Researcher: How does a nanobody grip a mostly helical surface where positively charged side chains lie among hydrophobic ones? The target is a four helix bundle protein from Gemmatimonadota.

Target sequence: MGDFRKLVAWQEAKRLAVLSRDAISTLPRDEAFALGAQWRRAAYSVSLNIAEGATQSSPRQFRRYLEIAKGSLDELQGVLELAEALGYVSGTRLSELRLARTHCARLVTGLTRRIAALSGNASPRNASSGNR

Starting nanobody: QVQLVESGGGLVQPGGSLRLSCAASGFNISDYMMTWVRQAPGKGPEWIADIFEDGGVLRDDSTKGRFTISRDNAKNTLYLQMTSLKPEDTALYYCTAKNVTQFVVPDSREYRGPGTQVTVSS

Modeller: All structures and binding effects here are computed, not measured. Numbering is sequential along each chain, with no antibody scheme. Mutations are always in the binder, and each candidate builds on the running best.

Researcher: Is F52R/V104D predicted to bind better, worse or the same as the start?

Modeller: Far worse. In CDR2, F52 rests against target T109, G110 and R113, while V104 in CDR3 has no stable contact. The candidate has no reliable pose, so repulsion between the new arginine and target R113 is only a possibility.

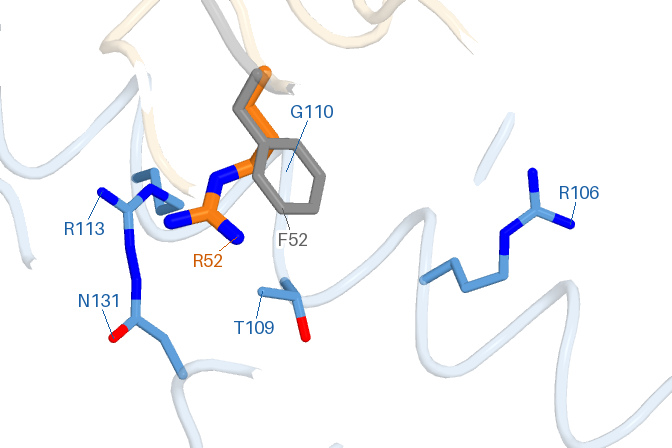
F52R overlaid on the earlier pose, with the old side chain gray, the new one orange, and target residues including T109, G110 and R113 blue. In every panel, a dashed line is a polar contact in that particular model; only those that persist from model to model count as bonds in the text.

Researcher: What does Q102Y/F103V, in CDR3, do to binding?

Modeller: Predicted binding strengthens, making this the running best. Q102 touched target L7; Y102 reaches K6 too. F103 only grazed target M1, whereas V103 meets K6 and V8 and forms a backbone hydrogen bond with K6. The pose shifts: binder T101 gains a backbone bond to target V8, and binder M33 leaves target R106. Backbone pairing may explain the gain, though neither mutation is isolated.

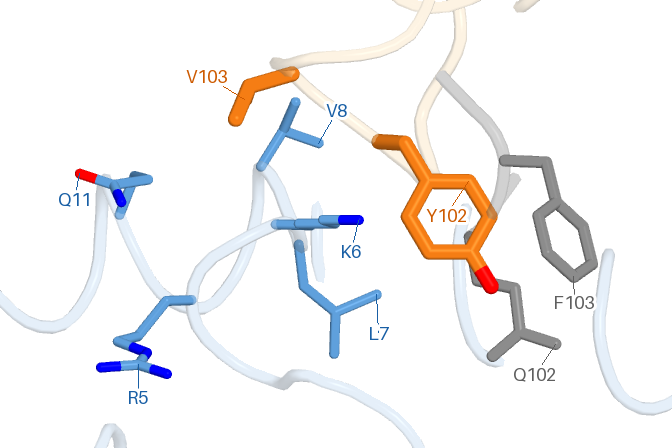
Q102Y/F103V near target K6, L7 and V8, with the old binder overlaid on the new pose.

Researcher: Does the nanobody bind better with Y102Q/R109S, both in CDR3?

Modeller: No, it is predicted to bind far worse, with no dependable pose. Losing the tyrosine against target K6 and L7 might matter, but so might losing binder R109, despite its lack of steady contact.

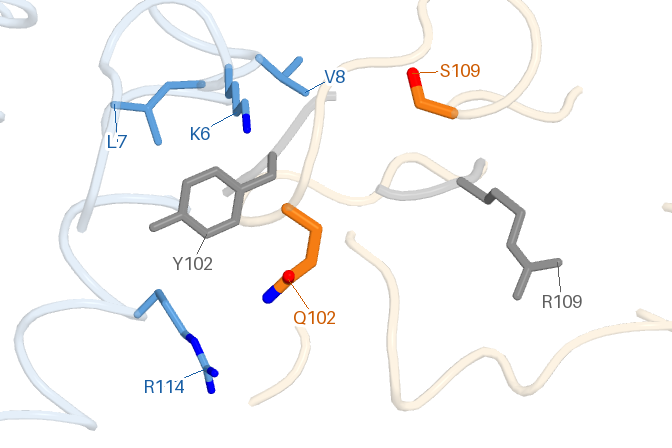
Y102Q/R109S with target K6, L7, V8 and R114.

Researcher: Does F52W/N99W retain less affinity than the running best?

Modeller: Yes, far less in the prediction. Binder F52 lay over target G110, and N99 in CDR3 just brushed target V8. Two tryptophans may crowd the interface, but no trustworthy pose shows this.

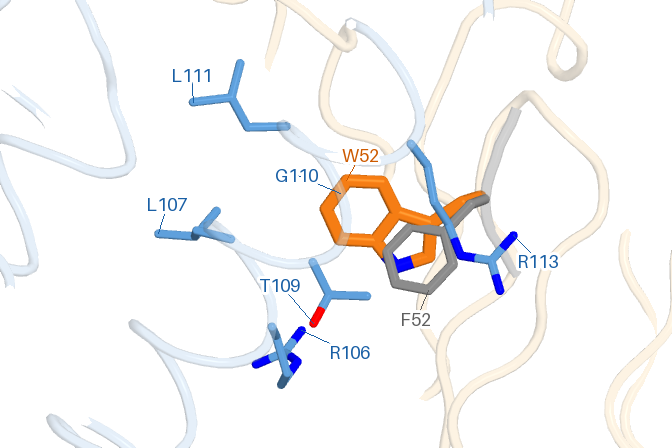
F52W overlaid on the earlier pose, near target T109, G110 and R113.

Researcher: Stronger or weaker for D54G/T101Y/V103F?

Modeller: Much weaker, as modelled, with placement uncertain. Glycine removes the CDR2 salt bridge from D54 to target R113, and the other mutations alter residues whose backbones paired with target V8 and K6. Any of them could contribute.

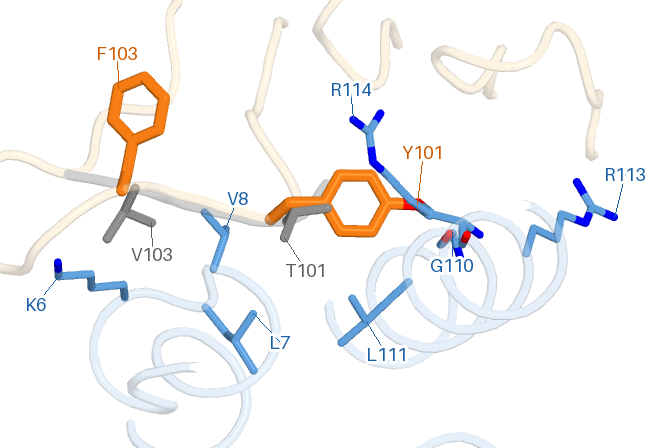
T101Y/V103F with target K6, V8, L111 and R114.

Researcher: After F52W/V103F, how well does it bind?

Modeller: It is expected to bind far less well. Both side chains grow, one facing target G110, the other K6 and V8. Crowding is plausible, though no convincing pose emerges.

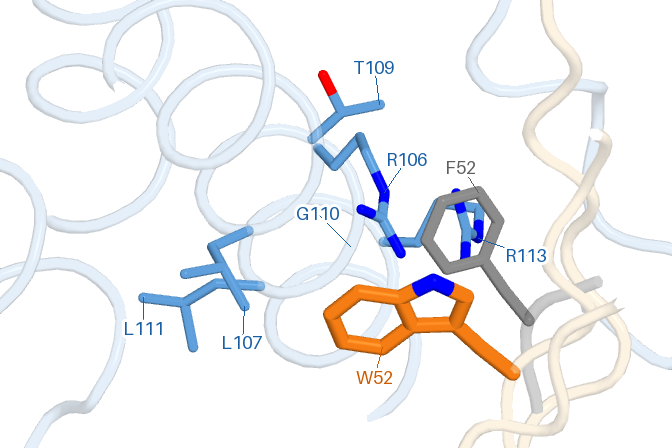
F52W beside target T109, G110 and R113.

Researcher: Is T101Y/Y102Q/V105E, all in CDR3, better, worse or the same?

Modeller: Better by prediction, and it becomes the running best. Position 101 trades its backbone bond to target V8 for tyrosine packing against L111 and R114, whose hydrocarbon portions suit a ring. Binder Q102 only skims target K6 and V8, and position 105 has no steady contact before or after. The new packing may outweigh the losses, but T101Y and Y102Q each appeared in a losing candidate, so context matters.

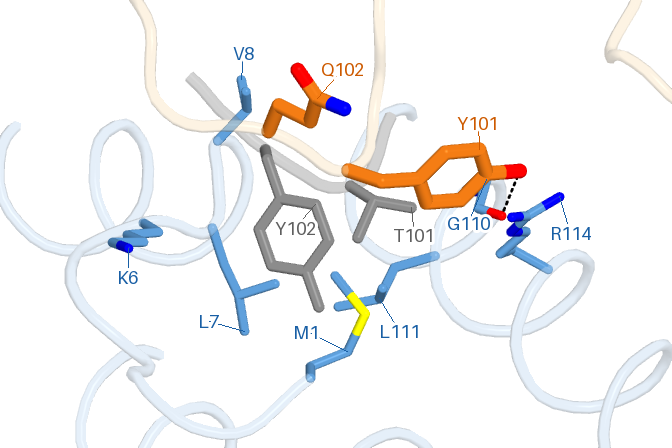
T101Y/Y102Q with target K6, V8, L111 and R114.

Researcher: What consequence does F52N/V104L have?

Modeller: Computed binding becomes much weaker, without a settled pose. Small, polar asparagine probably cannot replace the ring against target T109, G110 and R113. Binder V104 had no steady partner, but its mutation may also count.

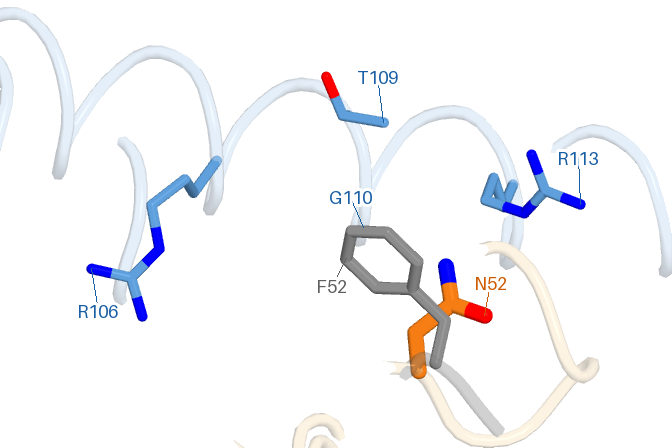
F52N overlaid on the earlier pose, near target T109, G110 and R113.

Researcher: Does it bind better with F52Q/Y101F?

Modeller: No, far worse in the prediction. Position 52 loses its ring, and the tyrosine against target L111 and R114 loses its hydroxyl. With two mutations and no reliable pose, the hydroxyl's value stays unknown.

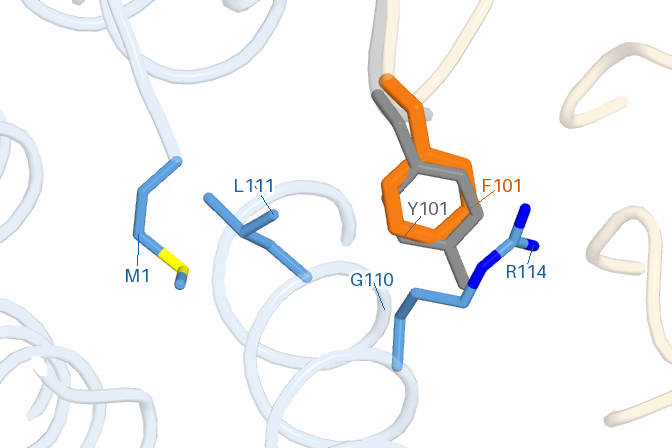
Y101F beside target G110, L111 and R114.

Researcher: Does Q102G retain less affinity?

Modeller: Yes, far less predicted affinity. Glutamine barely reached target K6 and V8, and glycine only grazes these and L7. However, the backbone bond to target K6 passes from binder V103 to V104, which also meets target Q11. Glycine's flexibility may let CDR3 slip out of register.

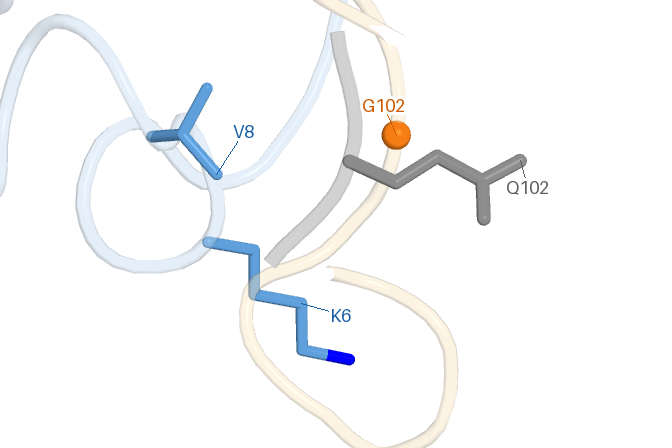
Q102G beside target K6 and V8.

Researcher: Which word fits F52Q/D54W/V103I, stronger or weaker?

Modeller: Weaker, by a large computed margin. The ring and the acid that engaged target R113 both go, and the valine against target K6 gives way to a larger residue. No credible pose remains to suggest which matters most.

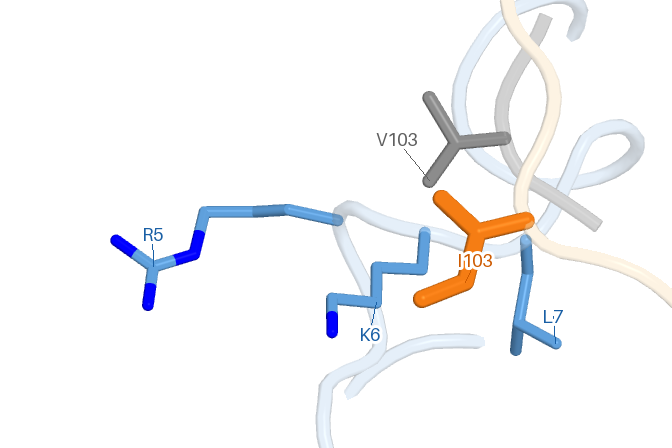
V103I overlaid on the earlier pose, near target R5, K6 and L7.

Researcher: How well does it bind after K98T, in CDR3?

Modeller: Better than before, as predicted, so this is carried forward. K98 lay against target L107; threonine only brushes L107 and V8. Elsewhere, binder M33, V100 and R109 gain packing against target R106, L111 and V8 respectively, while binder V103 loses its packing on target K6. Removing a long, positive side chain may help the binder settle onto this positive surface.

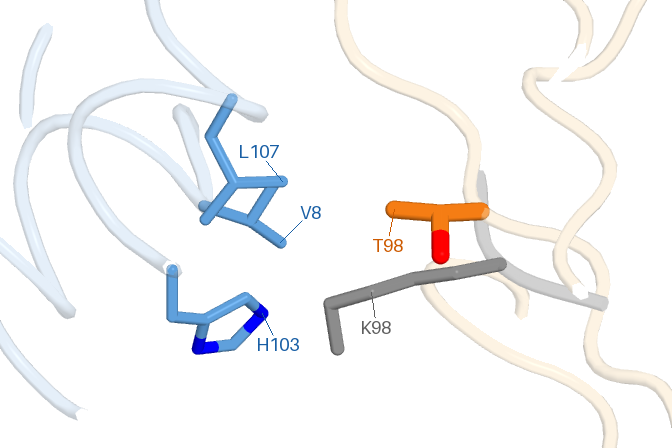
K98T with target V8, H103 and L107.

Researcher: Is F52L/D54S better, worse or the same?

Modeller: Far worse, as computed. Leucine keeps target G110 and R113 but loses T109, and serine gives up the R113 salt bridge. Binder M33 also leaves target R106. Reduced coverage and lost charge pairing could both contribute.

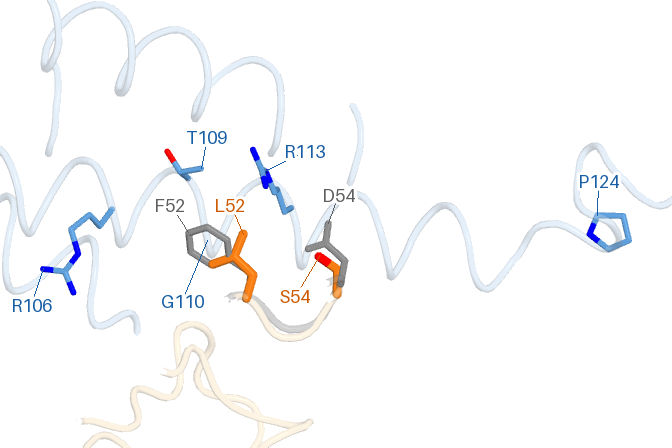
F52L/D54S beside target T109, G110 and R113.

Researcher: What happens to binding with D50Y/E53D/V103Q?

Modeller: It is predicted to weaken greatly. In CDR2, D50's salt bridge to target R106 gives way to tyrosine packing on R106 and H103, with a hydrogen bond to H103. Framework W47 moves from target T102 and R106 to H103. Binder D53 keeps E53's bridge to target R114, while position 103 loses its faint touch on target K6. The lost charge pair is a plausible cause, though not isolated.

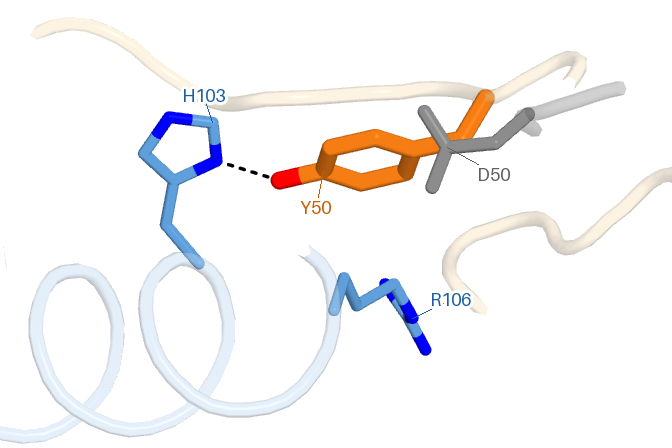
D50Y beside target H103 and R106.

Researcher: Does it bind better with E53G/Y101T?

Modeller: No, predicted binding is about the same, so the running best stays. Binder E53's bridge to target R114 disappears. Y101 covered target L111, R114, I115 and L118, but threonine keeps only R114. Binder D31 now bridges to that arginine and binder V100 leans on it, which may compensate.

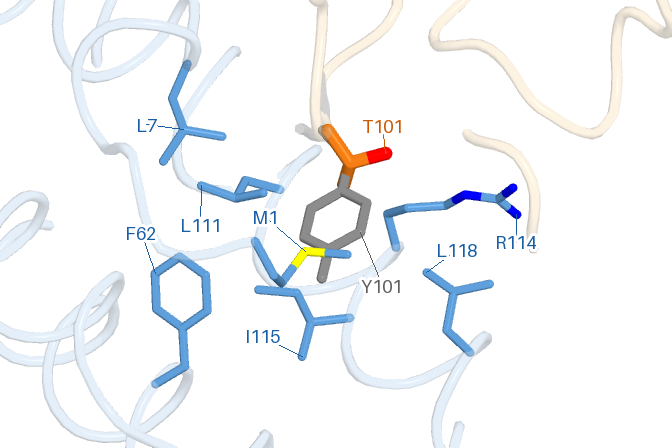
Y101T with target L111, R114, I115 and L118.

Researcher: Does M33L/D54N/Y101V retain less affinity?

Modeller: Yes, far less as modelled. M33 in CDR1 touched target R106 and L107, and branched leucine may fit differently. Asparagine lacks the charge that paired with target R113, and valine offers the patch around target L111 less surface. Without a reliable pose, these remain inferences.

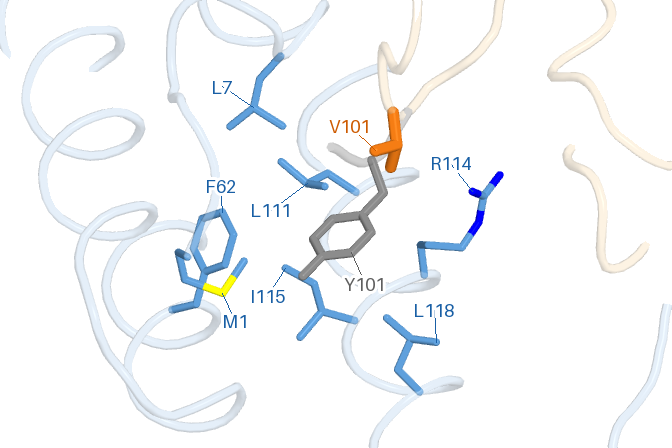
Y101V with target L111, R114, I115 and L118.

Researcher: Which design ranks highest overall?

Modeller: The one carrying K98T/T101Y/F103V/V105E, with position 102 back to glutamine. Its interface is confidently modelled, and its predicted binding is far better than the start's.

Final sequence: QVQLVESGGGLVQPGGSLRLSCAASGFNISDYMMTWVRQAPGKGPEWIADIFEDGGVLRDDSTKGRFTISRDNAKNTLYLQMTSLKPEDTALYYCTATNVYQVVEPDSREYRGPGTQVTVSS

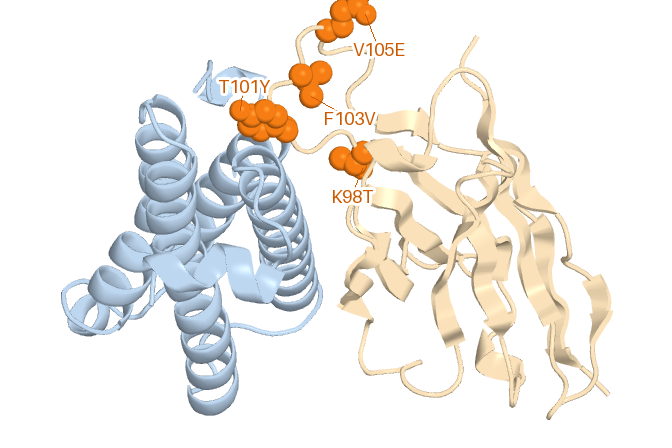
The whole final complex, with the target pale blue, the binder pale orange and side chains that differ from the start as orange spheres.

Researcher: What does this target want from a binder?

Modeller: The predictions favor acids facing its arginines: binder D50 at target R106, D54 at R113, and E53 at R114, where binder D31 may substitute. They favor phenylalanine at binder position 52, plausibly because target G110 leaves room for a flat ring. Binder M33, W47 and L58 pack around target R106.

In CDR3, they favor threonine over lysine at 98, V100 against target G110 and L111, and a compact valine at 103. Y101 covers the hydrophobic patch but appears replaceable in some settings.

They disfavor glycine at binder position 102. Every candidate replacing D50, F52 or D54 also fares far worse, always alongside other mutations, so the cautious choice is to keep all three.